Editing a minibinder against an AhpD family protein

The target is a bacterial alkylhydroperoxidase AhpD family core domain-containing protein.

Target sequence: MTTHAPRTPWARVAPDALQAMLALEETAGGQLDPTLRELVRMRASGLNGCAYCLDLHAHDALAQGESLQRLVTVAAWEEARHLFTEREQAALALTDAVTRLGEYGVPDAVWDGAAAHFDEKELVRLLLAIVTINAWNRLGVATRLHVKERA

Starting binder: ENPKLRRFKRFIQILFDQSDDGADQLGELLKYAGEFYAEVMRTGALNGAELADFFRWVADETRKLIAKIERQAQ

Computed backbone of the complex, before any changes:
Amino acid sequence: MTTHAPRTPWARVAPDALQAMLALEETAGGQLDPTLRELVRMRASGLNGCAYCLDLHAHDALAQGESLQRLVTVAAWEEARHLFTEREQAALALTDAVTRLGEYGVPDAVWDGAAAHFDEKELVRLLLAIVTINAWNRLGVATRLHVKERA
Amino acid sequence: ENPKLRRFKRFIQILFDQSDDGADQLGELLKYAGEFYAEVMRTGALNGAELADFFRWVADETRKLIAKIERQAQ
Repeated sequence: MTTHAPRTPWARVAPDALQAMLALEETAGGQLDPTLRELVRMRASGLNGCAYCLDLHAHDALAQGESLQRLVTVAAWEEARHLFTEREQAALALTDAVTRLGEYGVPDAVWDGAAAHFDEKELVRLLLAIVTINAWNRLGVATRLHVKERA
Repeated sequence: ENPKLRRFKRFIQILFDQSDDGADQLGELLKYAGEFYAEVMRTGALNGAELADFFRWVADETRKLIAKIERQAQ
């Protein structure tokens, strides 16, 4: 028997930190294509195991017209590459490398692949969007943020 | 939608997700809606239609939370 009870309500404890996170989110993802942004958010959230973030961003993506097929297969995007554009694949590869920083950081091939599809301004926004969703994911998982049932 | 209003709504939604207690949620809504309104009046950040949208949204959320509080009292 396990209750997965929420730990601390961090945003209530530190509303100034919540404001800072939202400001960063606007700066990071504000100029990215919304379809791409939600794919990045979904992939990172799956990698970090943030159920709350998965639920939130899947619903946001569906509301924007994203297909269920792409949303469920983004978790295994390398096996379903034909469902994602080359630009999307490059962003997902960067998402993977930045989210799962290994001994060698972000491999040159991954960076160069992203740089081939995103100009410098876009690439910085993409990187910041990846970092930002990772920050949200970590707060949610660490505090066991509850995923409410939907009707 | 005005970006400042959109950000406020998201701020509130995240706070709501921190607790399932309707009374806590309503208290936070009223506190931060008051602070947001004071800032808007100081800066002129919302036009009249946007300000009406803000109040309408607060009223709608308040109504939902009152119903939630009543259910939780049962």

All structures and outcomes here are computed predictions, and none is an experimental measurement.

Design 1 makes three edits to the starting binder, which is the first template (the best design so far): Ile14 to Lys and Asp17 to Glu in helix 1, and Asp20 to Tyr in the following loop. Ile14 rests against target Leu18 and Trp136, Asp17 hydrogen-bonds to target Tyr52, and Asp20 forms a salt bridge with target Lys148. The short version: likely far worse binding. No reliable bound arrangement emerges. Burying a lysine in a hydrophobic patch is a plausible cause, though the other edits may contribute.

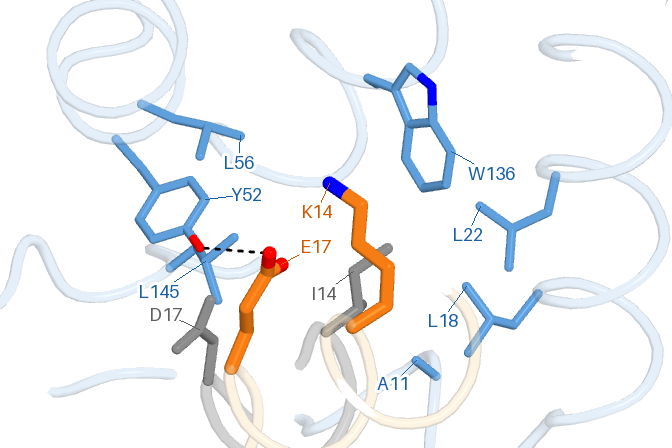
Ile14 to Lys and Asp17 to Glu near target Leu18, Tyr52 and Trp136, with old side chains gray, new ones orange and target residues blue. Here and below, any dashes link polar atoms that lie close in one sampled model; a bond that most other predictions lack is treated as absent in the text.

Design 2 changes Phe16 to Glu in helix 1, where the ring only grazes target Lys148. Following this edit, predicted binding is essentially unaltered. Glu16 makes a backbone hydrogen bond to that lysine, while binder Asp20 loses its salt bridge to it. The changes may offset each other, and the template stays.

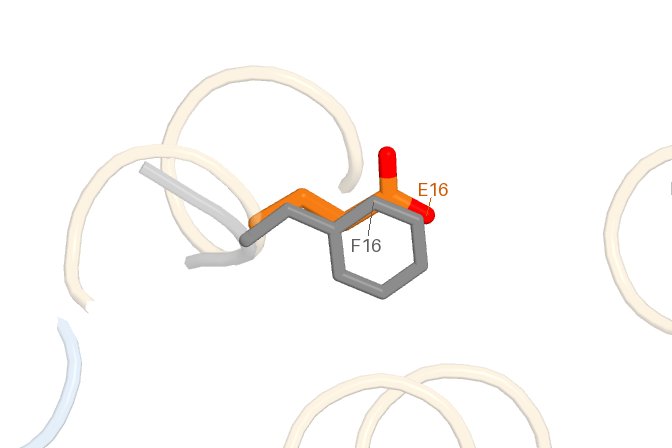
Phe16 to Glu, with no target residue near enough to draw.

Consider design 3: Phe11 to Asn, Leu15 to Phe and Asp17 to Gln, all in helix 1. Phe11 lies against target Pro15, Leu18, Gln19 and Leu22, Leu15 against target Ala11, Arg12 and Leu18, and Asp17 against target Tyr52. Relative to the template, predicted affinity is sharply lowered. The binder cannot be placed with confidence. Trading a broad ring for a small polar group probably costs hydrophobic contact, but that edit is not isolated.

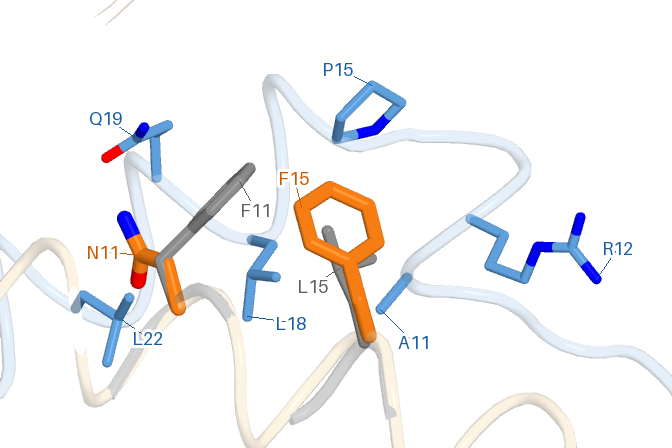
Phe11 to Asn and Leu15 to Phe, laid onto the template's pose beside target Arg12, Pro15, Leu18 and Leu22.

Design 4 changes Gln18 to Met at the end of helix 1. The glutamine touches target Pro9, Ala11 and Arg12 and hydrogen-bonds to the backbone of target Trp10 and Ala11. The modelled grip on the target tightens. Met18 gives up those hydrogen bonds but nestles among target Pro9, Trp10, Ala11, Arg12 and Leu145, while binder Asp20 and Lys68 lose touch with target Lys148. A flexible nonpolar chain seems to suit this largely hydrophobic pocket, and it costs less to strip of water than an amide. This design becomes the template.

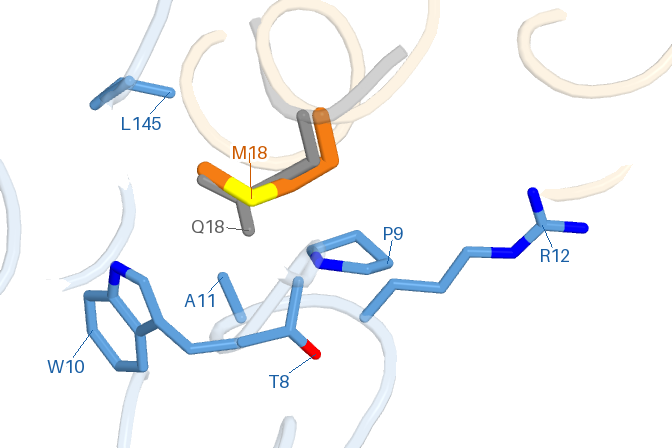
Gln18 to Met among target Pro9, Trp10, Ala11, Arg12 and Leu145.

Design 5 combines Arg7 to Met, Met18 to Glu and Glu28 to Tyr. Arg7 in helix 1 touches target Leu22 and Ala23 and pairs with target Glu26, Met18 fills its pocket, and Glu28 in helix 2 pairs with target Arg12. In short, binding is likely worse. Glu18 hydrogen-bonds to the target backbone but misses target Leu145. Met7 and Tyr28 keep their neighbours without the salt bridges, and binder Asp24 also lets go of target Arg12. A partly buried charge at position 18, the lost ion pairs, or both could be responsible.

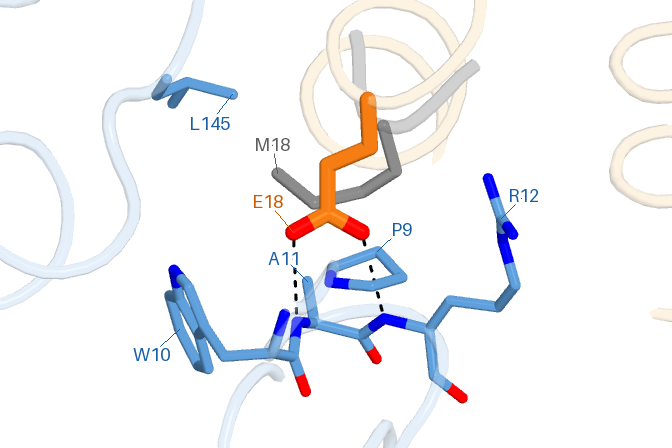
Met18 to Glu beside target Pro9, Trp10, Ala11, Arg12 and Leu145.

Design 6 carries Arg7 to Gln, Leu15 to Met and Phe16 to Asn. Arg7 bridges to target Glu26, Leu15 meets target Ala11, Arg12 and Leu18, and Phe16 has no lasting partner. Following these edits, computed binding is about the same. Met15 keeps the leucine's contacts, Asn16 stays free and Gln7 leans on target Glu26. Binder Arg6 takes over the salt bridge, which may explain why Arg7 is dispensable here.

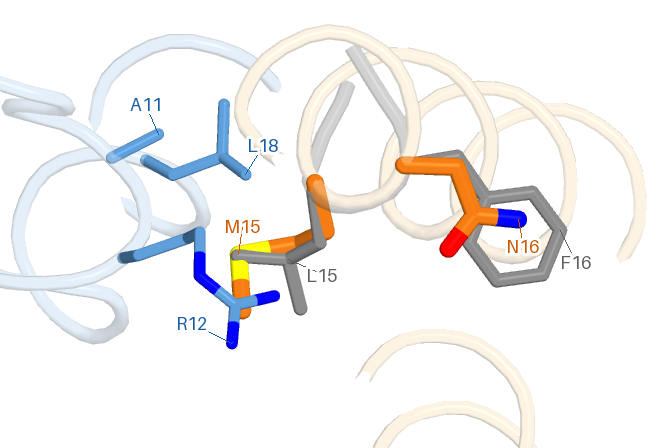
Leu15 to Met and Phe16 to Asn with target Ala11, Arg12 and Leu18.

Consider design 7: Arg7 to Gln, Leu15 to Met and Glu28 to Val, at positions that contact target Glu26, Leu18 and Arg12, respectively. Predicted affinity is neither raised nor lowered. Binder Arg6 again pairs with target Glu26, while Val28 touches target Arg12 and Met15 adds a backbone hydrogen bond to it. The Glu28 salt bridge appears replaceable in this setting.

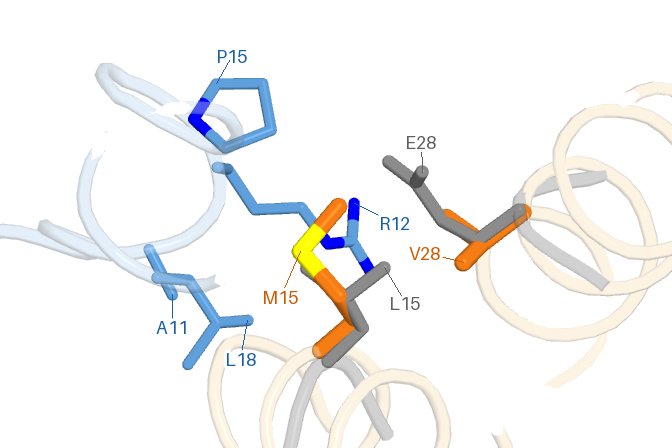
Leu15 to Met and Glu28 to Val near target Arg12, Pro15 and Leu18.

Design 8 makes Phe11 to Tyr, Leu15 to Phe and Glu28 to Asp. Phe11 and Leu15 both sit against target Leu18, and Glu28 pairs with target Arg12. The variant's predicted grip loosens greatly. All three positions keep their partners, so the contacts do not explain the drop. An added hydroxyl and a bulkier side chain may strain a close-fitting surface.

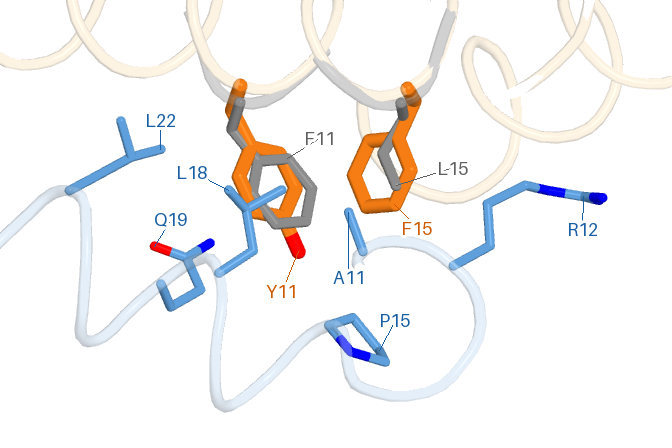
Phe11 to Tyr and Leu15 to Phe against target Ala11, Arg12, Leu18, Gln19 and Leu22.

Design 9 tries Arg6 to Lys, Ser19 to Ala and Glu28 to Asp. In the template, Arg6 in helix 1 has no stable contact, Ser19 in the loop brushes target Arg12, and Glu28 bridges to that arginine. The short version: likely no change. Lys6 stays free, Ala19 makes a backbone hydrogen bond to target Lys148, and Asp28 keeps the bridge. Tolerance of Asp28 here points toward the aromatic edits as the trouble in design 8.

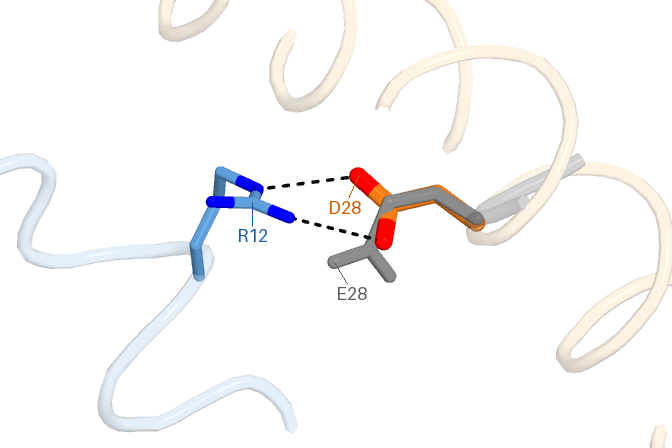
Glu28 to Asp beside target Arg12.

Design 10 has Arg6 to Met, Arg7 to Val and Asp17 to Glu. Arg6 is unengaged, Arg7 pairs with target Glu26, and Asp17 both hydrogen-bonds to target Tyr52 and bridges to target Lys148. Following these edits, predicted binding is reduced. Met6 finds no partner, and Val7 reaches only target Leu22. Glu17 still touches target Tyr52 but loses the polar links, and binder Met18 slips off target Leu145. The longer acid may overshoot its partners, although Val7 could share the blame.

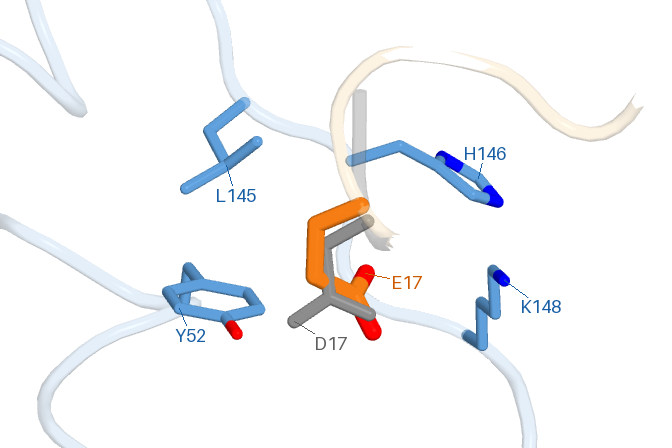
Asp17 to Glu near target Tyr52, Leu145 and Lys148.

Consider design 11, with Asp17 to Pro alone, replacing the residue that links target Tyr52 and Lys148. Expected affinity falls far below the template's. Pro17 only skims target Tyr52 and Leu145. It lacks both the carboxylate and a backbone amide hydrogen, so it probably disturbs the helix next to binder Met18 as well as removing the polar links.

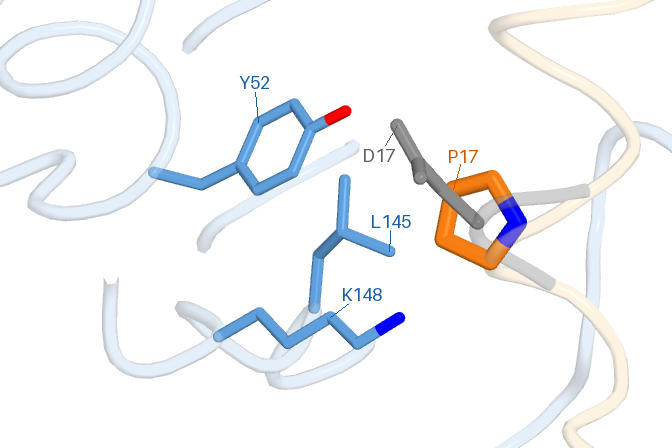
Asp17 to Pro with target Tyr52, Leu145 and Lys148.

Design 12 isolates Leu15 to Met, over target Ala11, Arg12 and Leu18. The modelled grip neither tightens nor loosens. Methionine touches the same residues, presumably because it is similarly sized and also nonpolar.

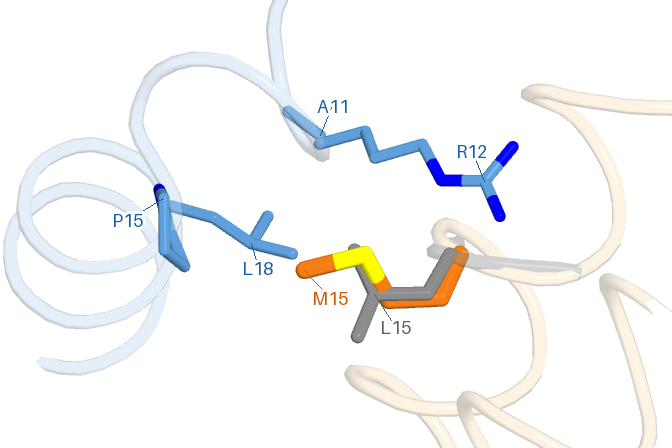
Leu15 to Met against target Ala11, Arg12, Pro15 and Leu18.

Design 13 changes Pro3 to Ala near the start of helix 1, in faint contact with target Glu26. In short, binding is likely unchanged. Alanine's contact is just as faint, suggesting that little depends on this side chain.

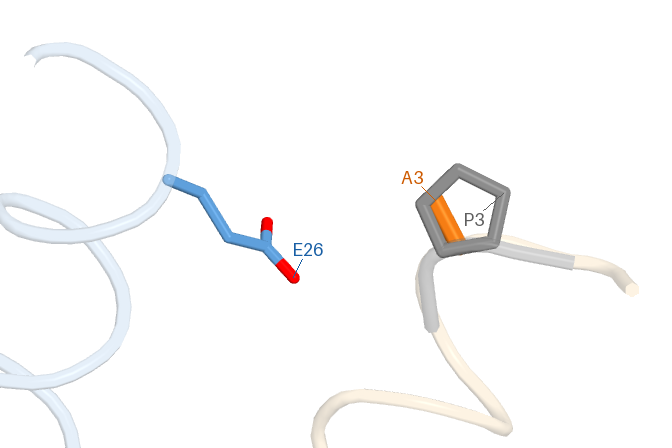
Pro3 to Ala near target Glu26.

Design 14 combines Pro3 to Leu, Asp17 to Tyr and Met18 to Phe. Pro3 grazes target Glu26, Asp17 holds target Tyr52 and Lys148, and Met18 sits between target Pro9 and Leu145. Following these edits, computed binding is reduced. Leu3 settles against target Glu26, Phe18 keeps the pocket contacts, and Tyr17 hydrogen-bonds to the backbone of target His146 and Lys148. The aspartate's hydrogen bond and salt bridge are gone, however, and their loss or crowding by the rings may outweigh the gains.

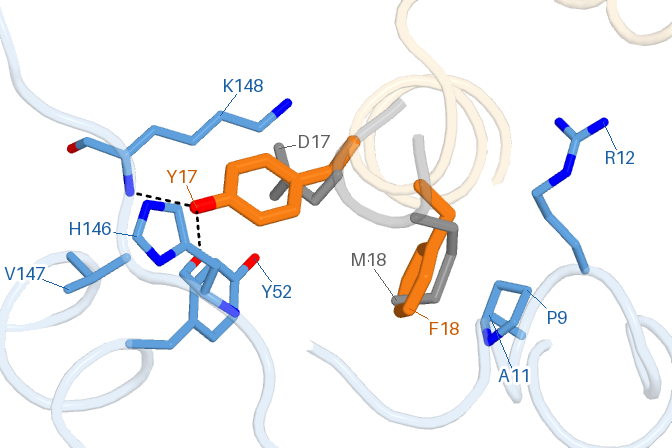
Met18 to Phe and Asp17 to Tyr among target Pro9, Arg12, Tyr52, His146 and Lys148.

Consider design 15: Arg7 to Gln, Phe16 to Asn and Glu28 to Val. Arg7 and Glu28 form salt bridges with target Glu26 and Arg12, respectively, and Phe16 has no regular partner. Relative to the template, predicted affinity is raised. Gln7 rests on target Leu22, Val28 brushes target Arg12, and Asn16 hydrogen-bonds to that arginine and, through its backbone, to target Lys148. Binder Pro3 and Arg6 engage target Glu26, and binder Arg10 reaches target Leu56, although the bridges from Arg10 to target Glu25 and from Asp17 to target Lys148 disappear. Each edit appeared in design 6 or 7 without a gain, so the benefit may come from a joint resettling of the interface. All three join Met18 in the new template.

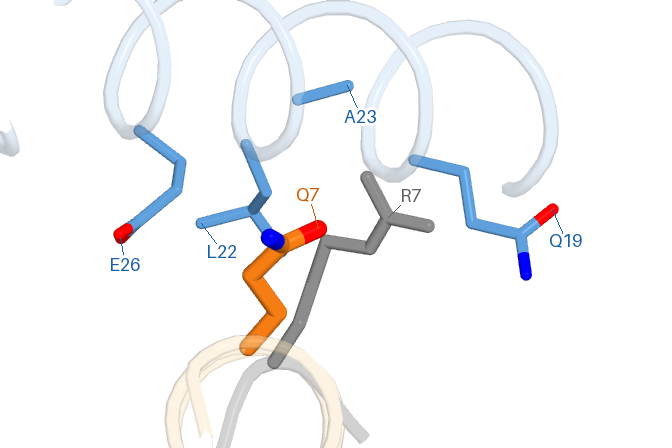
Arg7 to Gln beside target Gln19, Leu22, Ala23 and Glu26.

Design 16 changes Asp17 to Trp, where the aspartate touches and hydrogen-bonds to target Tyr52. The predicted grip loosens. Trp17 spreads across target Tyr52, Leu145, Val147 and Lys148 and bonds to the backbone of target His146, but the hydrogen bond to the tyrosine is lost. Broader contact apparently does not substitute for a small, well-placed acid.

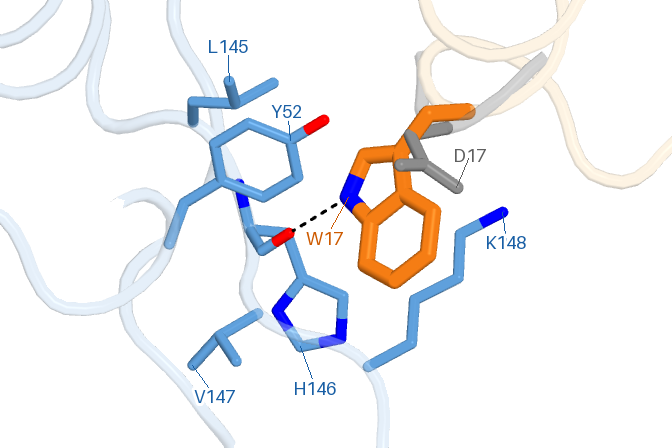
Asp17 to Trp among target Tyr52, Leu145, His146, Val147 and Lys148.

Design 17 makes Leu15 to Met, Gly34 to Ala and Ala59 to Arg. Leu15 covers target Ala11, Arg12 and Leu18, while Gly34 in helix 2 and Ala59 in helix 3 make no lasting target contact. The short version: likely no change. Met15 additionally reaches target Pro15, binder Asp20 regains target Lys148, and the other edited residues remain unengaged. Leucine and methionine again seem interchangeable.

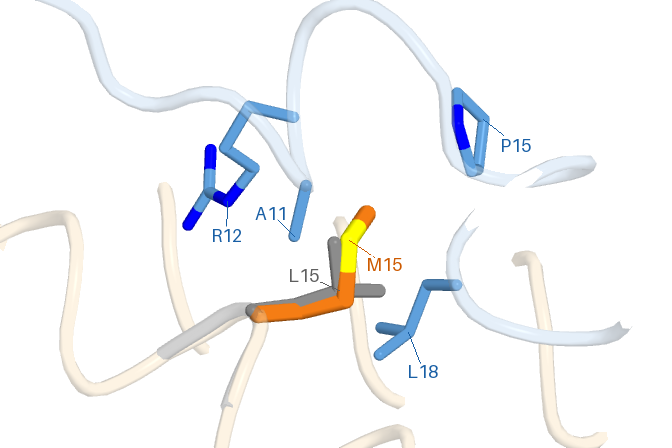
Leu15 to Met with target Ala11, Arg12, Pro15 and Leu18.

Design 18 carries Phe11 to Tyr, Met18 to Trp and Tyr32 to Trp. Phe11 spans target Pro15, Leu18, Gln19 and Leu22, Met18 occupies its pocket, and Tyr32 in helix 2 skims target Pro15. Following these edits, modelled binding is reduced. Tyr11 loses target Pro15 while Trp32 presses against it. Trp18 leaves target Trp10, Ala11 and Arg12 and shifts toward target Thr8 and Thr143. The indole may be too large for the pocket, though its effect is not separated from the others.

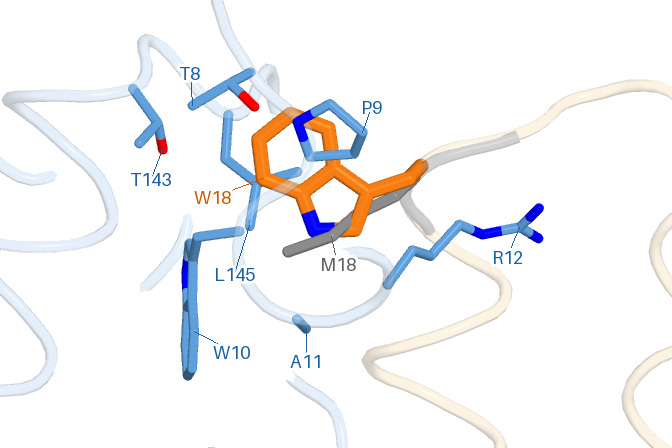
Met18 to Trp near target Thr8, Pro9, Trp10, Thr143 and Leu145.

Consider design 19, with Leu15 to Phe alone. The leucine touches target Ala11, Arg12 and Leu18, and its backbone hydrogen-bonds to that arginine. Predicted affinity is lowered relative to the template. Phe15 loses target Ala11 and the backbone bond, and binder Asn16 no longer bonds to target Arg12. The rigid ring probably fits poorly and unsettles its neighbours, in keeping with designs 3 and 8.

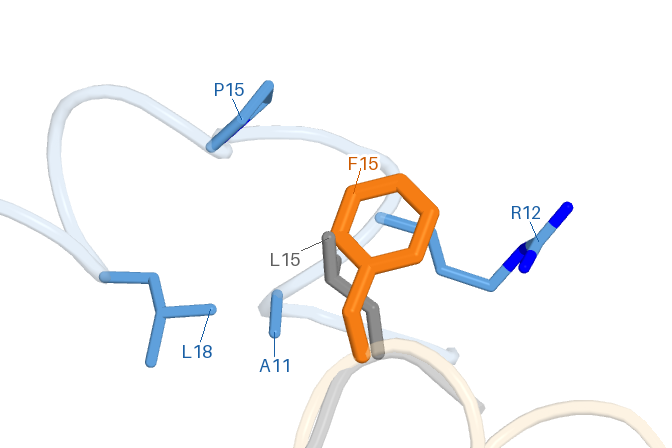
Leu15 to Phe against target Ala11, Arg12, Pro15 and Leu18.

The best overall is design 15, which carries Arg7 to Gln, Phe16 to Asn, Gln18 to Met and Glu28 to Val. It is predicted to bind far better than the starting binder, with a confidently modelled interface.

Final binder: ENPKLRQFKRFIQILNDMSDDGADQLGVLLKYAGEFYAEVMRTGALNGAELADFFRWVADETRKLIAKIERQAQ

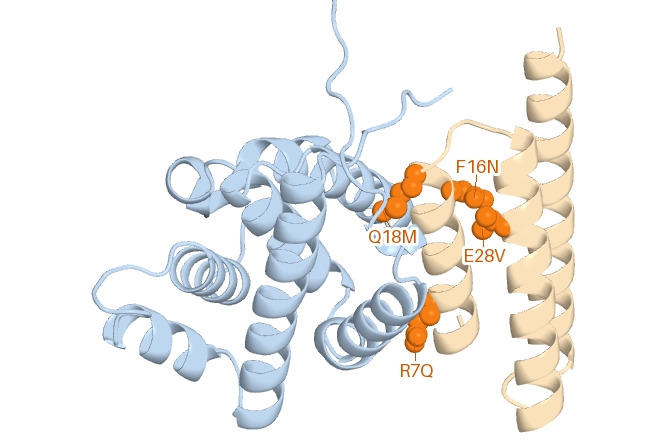
The whole final complex, with the target pale blue, the binder pale orange and the side chains that differ from the start as orange spheres.

The predictions favor a binder whose first helix lays a close-fitting nonpolar face on the target. Phe11, Ile14 and Leu15 surround target Leu18, and Met18 fills the pocket by target Pro9, Trp10 and Leu145. Methionine at 18 is the only edit that improves predicted binding by itself, and position 15 accepts leucine or methionine but does worse with phenylalanine. Every design that replaces Phe11, Ile14 or Met18 fares worse, though always with other edits present.

Around that face, the predictions favor compact polar residues, above all Asp17 against target Tyr52. Proline or tryptophan there is harmful on its own. Gln7, Asn16 and Val28 help as a set, with binder Arg6, Arg10 and Asp24 supplying salt bridges to target Glu26, Asp60 and Arg12, respectively. The changes to avoid are charged or polar groups in the nonpolar face, proline at 17, and aromatic rings at 15, 17 or 18, even where they add contacts.